The starting design is a 65-residue minibinder whose third strand pairs with a loop of its target, GlcG protein. Its sheet also rests against a target helix, while its own helices reach nearby hydrophobic side chains.

Target: MEPPLMFSKPSRLFIVVAAFFTAHAAAQSPASAPIPEQLPYDIPYGAPITLAQARTAITAAEAEARRRNWKYAIVVVDSGGNLVSCDKMDGTQLASTEIAEAKARASVRFRRQTKDMQNAINNGATGNLSIPGILAGEGGIPIVVGGQLIGAIGTSGGAGVQDSVIAAAGAAAIR

Starting design: MLSRAEKVEEIAEMFANNPKVKSARILNEFAEGGEDPVLEYETQSGSLIMVELTDKIIEVLLKLQ

Co-folded model of the target and the binder:
Amino acid sequence: MEPPLMFSKPSRLFIVVAAFFTAHAAAQSPASAPIPEQLPYDIPYGAPITLAQARTAITAAEAEARRRNWKYAIVVVDSGGNLVSCDKMDGTQLASTEIAEAKARASVRFRRQTKDMQNAINNGATGNLSIPGILAGEGGIPIVVGGQLIGAIGTSGGAGVQDSVIAAAGAAAIR
Amino acid sequence: MLSRAEKVEEIAEMFANNPKVKSARILNEFAEGGEDPVLEYETQSGSLIMVELTDKIIEVLLKLQ
Repeated sequence: MEPPLMFSKPSRLFIVVAAFFTAHAAAQSPASAPIPEQLPYDIPYGAPITLAQARTAITAAEAEARRRNWKYAIVVVDSGGNLVSCDKMDGTQLASTEIAEAKARASVRFRRQTKDMQNAINNGATGNLSIPGILAGEGGIPIVVGGQLIGAIGTSGGAGVQDSVIAAAGAAAIR
Repeated sequence: MLSRAEKVEEIAEMFANNPKVKSARILNEFAEGGEDPVLEYETQSGSLIMVELTDKIIEVLLKLQ
């Protein structure tokens, strides 16, 4: 994989980030990295996840939340980003449903965990703050079956690492 | 030295004052138990973006000023 960022040189990425905000010293991106031969995140979209599969994922995520005495909003969207199923466990805060839905949609649209989007910004890729549909936070995980992306699960109700635990339990239930 | 709540408010104002941002708000602003607030902003083109305001993200965003 690519080497870490150089620390001393402003880059053209810095200029692009400044178009959304006034110019500041931005985190450096890797300079002179080789052009990869493979596209990143190149999982083909498949047929939409079924309602039965979505219910299986949500049931597993809820079981994990109950085992831990956590309360969660859990959303599954299909490969087109359409809502398939949503459970809000009793006592979950009201914002969690819309945040969970946003996590699921971002995850399917960008074919990656929403944690990857957060980590990119943590590491200085602040141009991502201008990309429509990004959600920089843990808890969105693509659901991949047979090498095809059929949907995503999104969860909200706790700290980001707790959200990831619940989302992973749900995603792992689908084969 | 700003408290975490004051930093979150400053970030919300920074985004709300950006001319490419139509509106900004904080979700989970009163969350208990270690949940992070979520910055939600709408671009002038109508796109929504969400960012969980962890301590690390707060640090990154405040440096953009």

Binder residues 48, 50 and 52 form backbone hydrogen bonds along target Gly133 to Ala136. The binder's first helix meets target Phe20 and Phe21, and its second lies against target Ile121, Asn122 and Leu129. Every structure and every effect on binding described here comes from computation rather than experiment. Each trial modifies the baseline, the best design so far.

What does Leu48Arg do in the binder's third strand?

Prediction: Affinity is expected to stay about the same, so the baseline stands. Arginine keeps the backbone hydrogen bond to target Gly133 and adds a salt bridge to target Glu98, whose benefit may be offset by the cost of removing water from the charges.

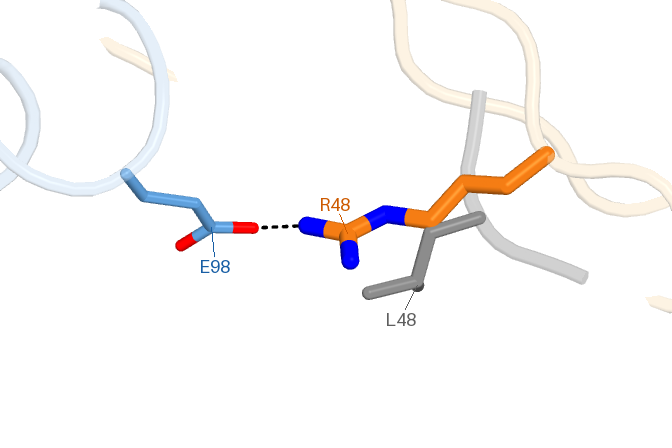
Leu48Arg beside target Glu98, with the old side chain gray, the new one orange and target residues blue. Only one of the repeated predictions is pictured each time, with dashes for its possible hydrogen bonds; the description keeps to bonds found in a majority of the models.

How does the sheet respond to Leu27Phe/Tyr41Val?

Prediction: The pair ranks far worse and is dropped. In the baseline, Leu27 touches target Glu98 and Ile99, while Tyr41 meets target Phe20 and hydrogen-bonds to the backbone of target Leu129. The variant cannot be placed reliably, and neither replacement can be blamed alone.

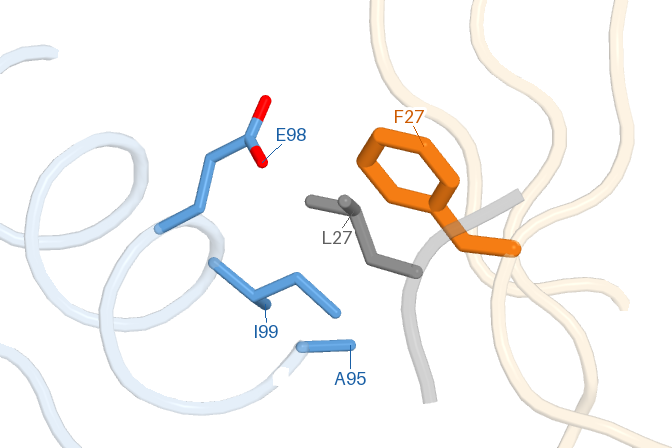
Leu27Phe with target Ala95, Glu98 and Ile99.

What about Asn18Val/Lys20Arg, in the loop after the first helix?

Prediction: This trial is computed to be neutral and is not kept. Position 18 trades a hydrogen bond to the backbone of target Phe20 for nonpolar contact with target Val17. Arginine gives up lysine's contact with Phe20, so gains and losses may cancel.

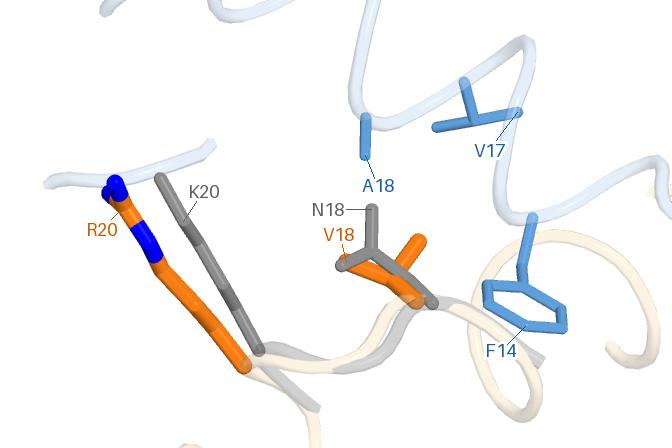
Asn18Val/Lys20Arg near target Phe14, Val17 and Ala18, with the old binder overlaid on the new pose.

How does Glu35Gln/Val51Ile, in a loop and the third strand, compare?

Prediction: It is expected to enhance affinity and becomes the baseline. Gln35 stays against target Gly157 and Gly158, and its amide, a donor unlike glutamate, adds a hydrogen bond to the Gly157 backbone. The larger Ile51 keeps target Ala136 and reaches Leu129. Binder Pro19 also gains contact with target Val17. Either replacement could be responsible.

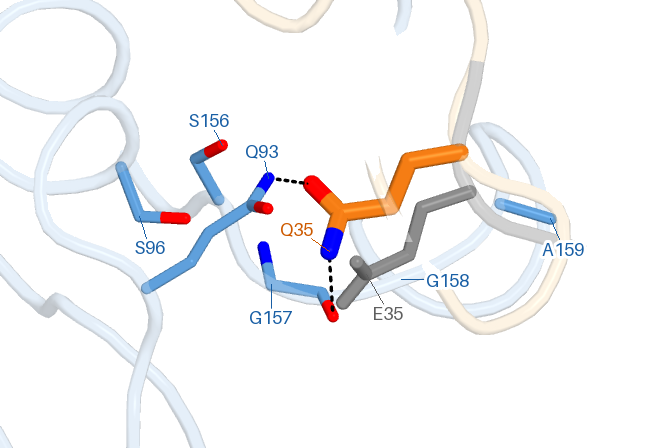
Glu35Gln among target Gln93, Ser96 and Ser156 to Ala159.

What follows from Glu52Asp in the third strand?

Prediction: The replacement is computed to be unfavorable, and glutamate stays. Aspartate preserves the backbone pairing with target Ala136 and the contact with Gly137, but the salt bridge to target Lys103 disappears and the binder shifts. With charge unchanged, the shorter reach is the likely problem.

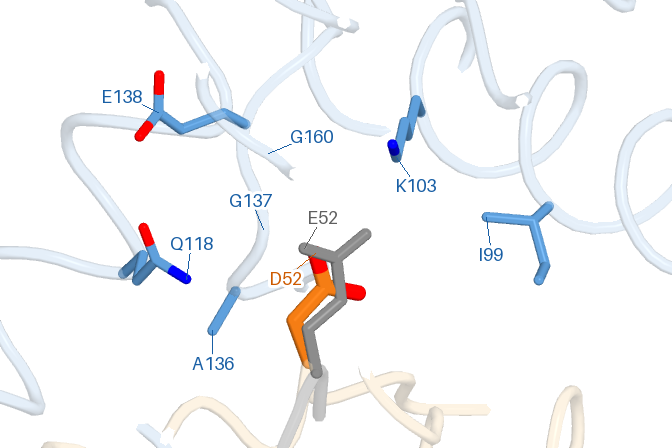
Glu52Asp with target residues including Lys103, Ala136 and Gly137.

Where does Phe15Tyr/Asn28Gln leave the design?

Prediction: It ranks far worse and is set aside. In the first helix, Tyr15 loses phenylalanine's contact with target Phe20. In a loop, Gln28 retains the hydrogen bond to target Gln93 and touches Ile99. The binder moves, separating its Pro19 from target Val17 and its Ile51 from target Ala136. The added hydroxyl, the longer amide or both may disturb the fit.

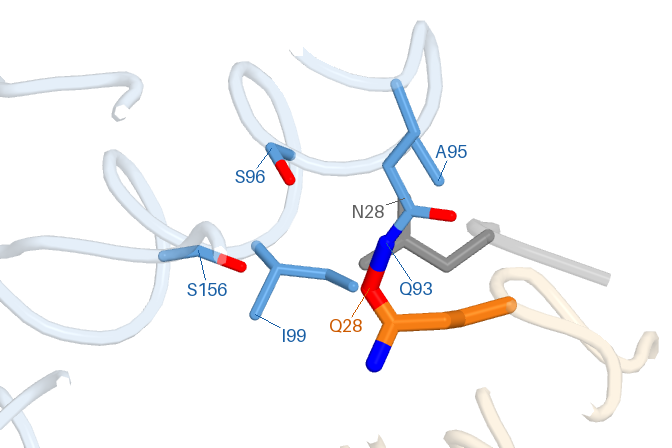
Asn28Gln near target Gln93, Ala95, Ser96, Ile99 and Ser156.

What is the effect of Ile57Met in the second helix?

Prediction: Methionine is predicted to be helpful and joins the baseline. It keeps contact with target Ile121 but leaves Asn122, while binder Met50 picks up target Glu98. A flexible, unbranched chain may settle more easily here, though the contacts alone do not establish why.

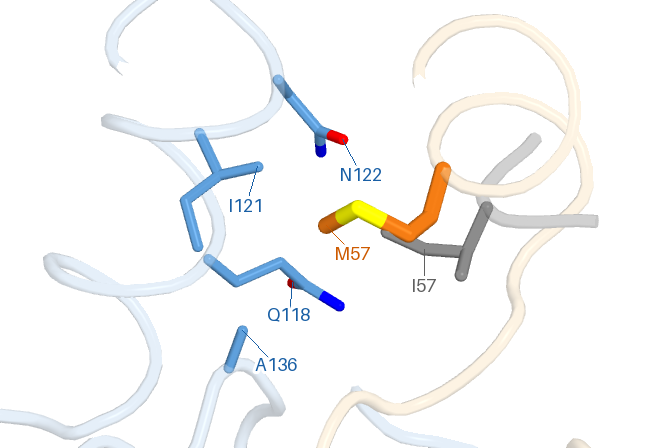
Ile57Met with target Gln118, Ile121, Asn122 and Ala136.

How does the third strand take Ile51Leu/Glu52Gln?

Prediction: The pair is expected to reduce affinity and is discarded. Leu51 touches target Leu129 but loses Ala136. Gln52 escapes the like charge of target Asp163 and hydrogen-bonds to the backbone of target Glu138, yet forfeits the Lys103 salt bridge. Binder Asn28 and Gln35 also lose their bonds to target Gln93. The missing bridge echoes Glu52Asp, although this trial cannot isolate it.

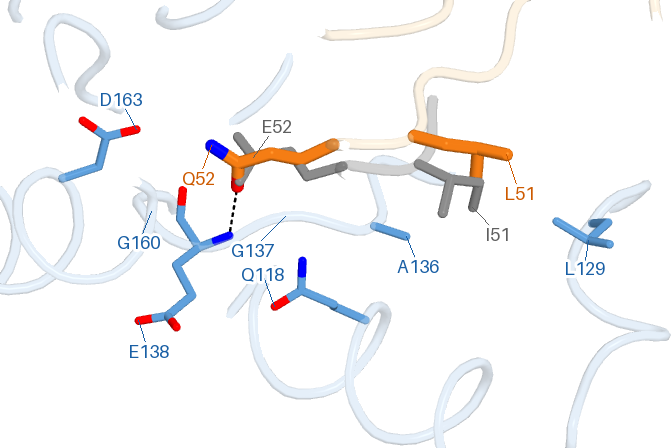
Ile51Leu/Glu52Gln with target residues including Leu129, Ala136, Glu138 and Asp163.

What happens with Glu13Met in the first helix?

Prediction: It is predicted to be harmless but no improvement, leaving the baseline unchanged. Glutamate touches target Phe7, whereas methionine finds no lasting partner, suggesting that this contact contributes little.

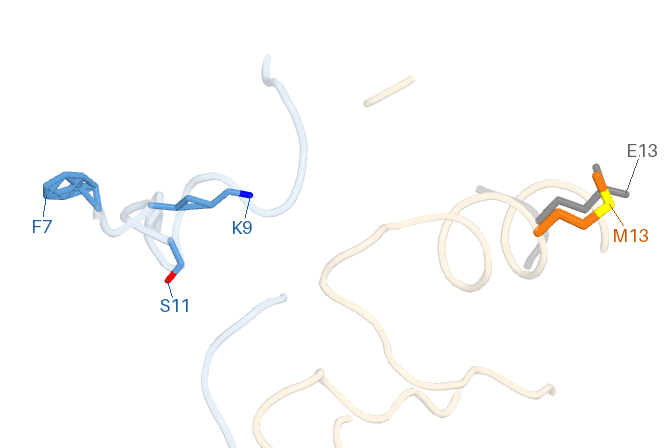
Glu13Met near target Phe7, Lys9 and Ser11.

And Ser47Arg/Val60Gly, in the third strand and second helix?

Prediction: The combination is computed to be strongly unfavorable and is dropped. Arg47 still touches target Pro132 but brings positive charge near target Arg109. Gly60 loses valine's contact with target Asn122, and glycine tends to destabilize helices. Both effects may contribute.

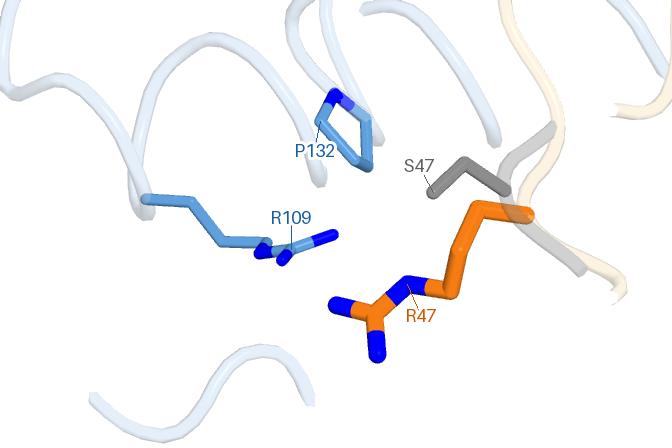
Ser47Arg beside target Arg109 and Pro132.

What does the loop replacement Phe30Met do?

Prediction: It ranks about the same and is not adopted. Neither side chain engages the target consistently, which probably explains the indifference.

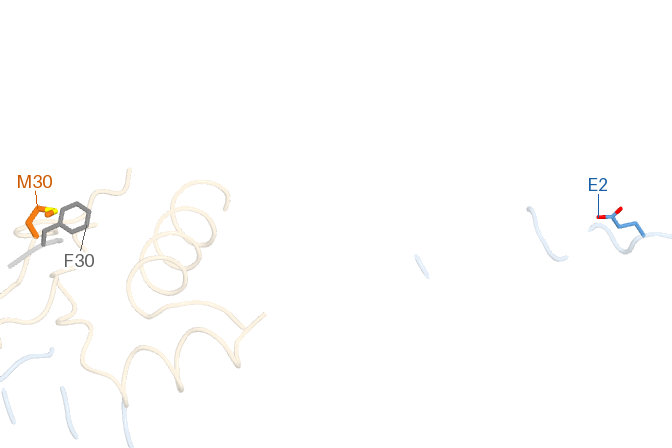
Phe30Met with target Glu2.

How does Phe15Leu fare in the first helix?

Prediction: Leucine is predicted to be harmful, so phenylalanine remains. The contact with target Phe21 vanishes and the binder shifts. Target Glu98 now meets binder Leu27 instead of Met50, and binder Asn28 loses its bond to target Gln93. Since tyrosine also loses contact here, this patch seems to suit a plain aromatic ring.

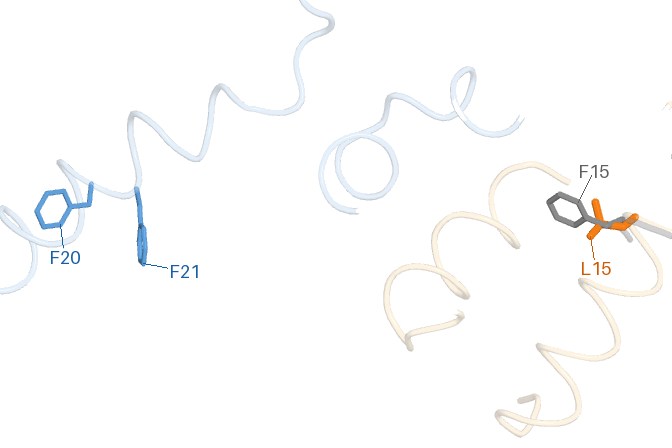
Phe15Leu beside target Phe20 and Phe21.

What comes of Pro19Phe/Met57Tyr, in a loop and the second helix?

Prediction: The pair is expected to reduce affinity sharply and is not retained. In the baseline, Pro19 has no persistent target partner and Met57 rests on target Ile121. The variant has no dependable modelled placement, so crowding by either new ring is only a guess.

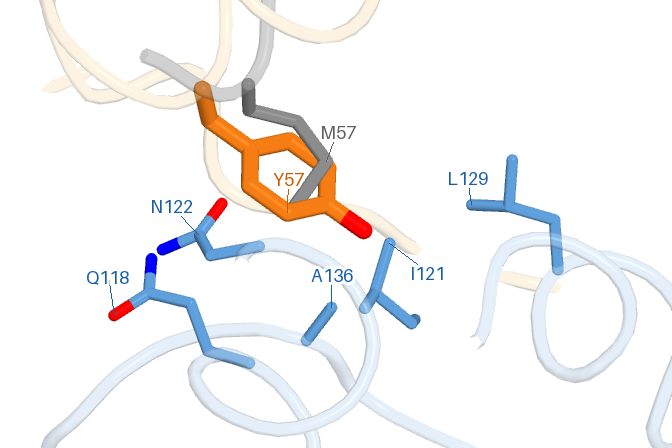
Met57Tyr among target Gln118, Ile121, Asn122, Leu129 and Ala136.

What if the first strand and a loop receive Leu27Asn/Gln35Asn?

Prediction: This ranks far worse, and the baseline holds. Leu27 sits against target Ile99, which the polar Asn27 only grazes. The shorter Asn35 exchanges hydrogen bonds with target Gln93 and Gly157 for one to the Ala159 backbone, and binder Ile49 loses target Ile134. Poorer hydrophobic packing and reduced reach are both plausible causes.

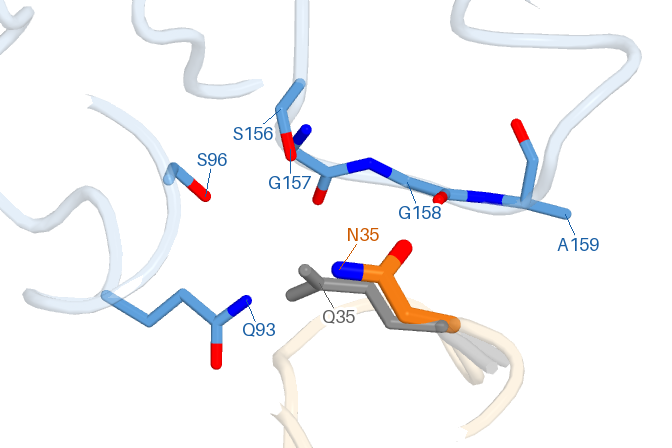
Gln35Asn with target Gln93, Ser96 and Ser156 to Ala159.

How do the third-strand neighbours Ser47Gly/Leu48Ile perform?

Prediction: Together they are computed to be favorable and enter the baseline. Gly47 only brushes target Pro132, where serine packed, and binder Met50 loses target Glu98. However, Ile48 makes the backbone hydrogen bond to target Gly133, which the baseline's Leu48 scarcely reaches. Leucine and arginine make that bond in earlier designs, so the gain may reflect how the strand sits.

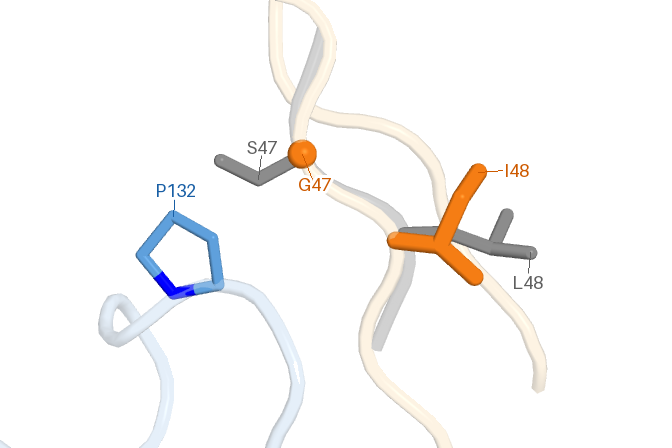
Ser47Gly/Leu48Ile beside target Pro132.

What does Gln35His/Gly47Tyr bring to the loop and third strand?

Prediction: It is predicted to be very harmful and is left out. His35 touches target Gln93, Gly157 and Gly158 but lacks glutamine's hydrogen bond to Gly157. Tyr47 presses more fully on target Pro132, while binder Ile48 loses its bond to target Gly133. New contacts of binder Phe15 with target Leu129 and binder Met50 with target Glu98 apparently cannot compensate.

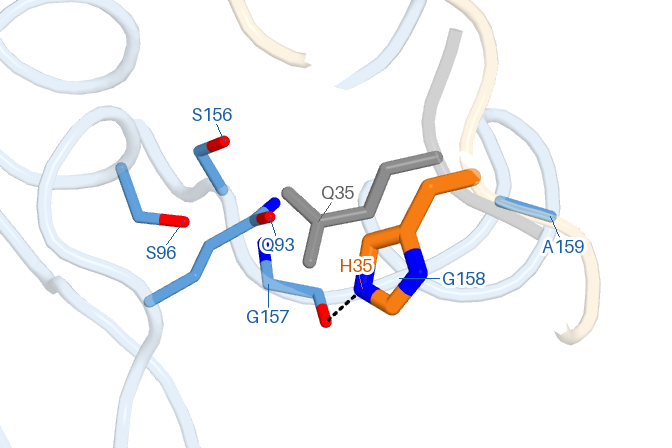
Gln35His among target Gln93, Ser96 and Ser156 to Ala159.

The best design overall carries Glu35Gln/Ser47Gly/Leu48Ile/Val51Ile/Ile57Met. It ranks far better than the start, and its interface is predicted with confidence.

Final design: MLSRAEKVEEIAEMFANNPKVKSARILNEFAEGGQDPVLEYETQSGGIIMIELTDKMIEVLLKLQ

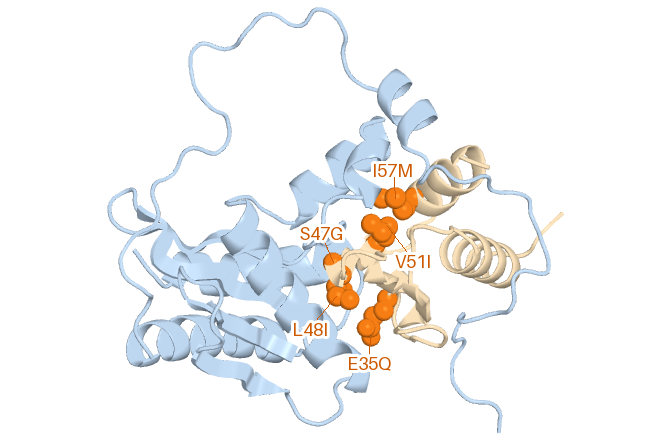
The final complex, with the target pale blue, the binder pale orange and side chains that differ from the start as orange spheres.

The predictions favor a binder that pairs the backbone of positions 48, 50 and 52 with target Gly133 to Ala136 and surrounds that seam with hydrophobic packing. Binder Ile51 spans target Leu129 and Ala136, flexible Met57 meets target Ile121, Leu27 and Val38 cover target Ile99, and aromatic Phe15 and Tyr41 engage target Phe21 and Phe20. Polar side chains appear to need reach: glutamate at 52 for target Lys103, and glutamine at 35 for the backbone of target Gly157.

They disfavor shortening binder Glu52 or exchanging Phe15 for leucine. Less certainly, because the evidence comes from paired replacements, they argue against bulky residues at 47, tyrosine at 57, glycine at 60 and disturbing Leu27 or Tyr41. Added contacts seem to count for little when the strand pairing or the bridge to target Lys103 is lost.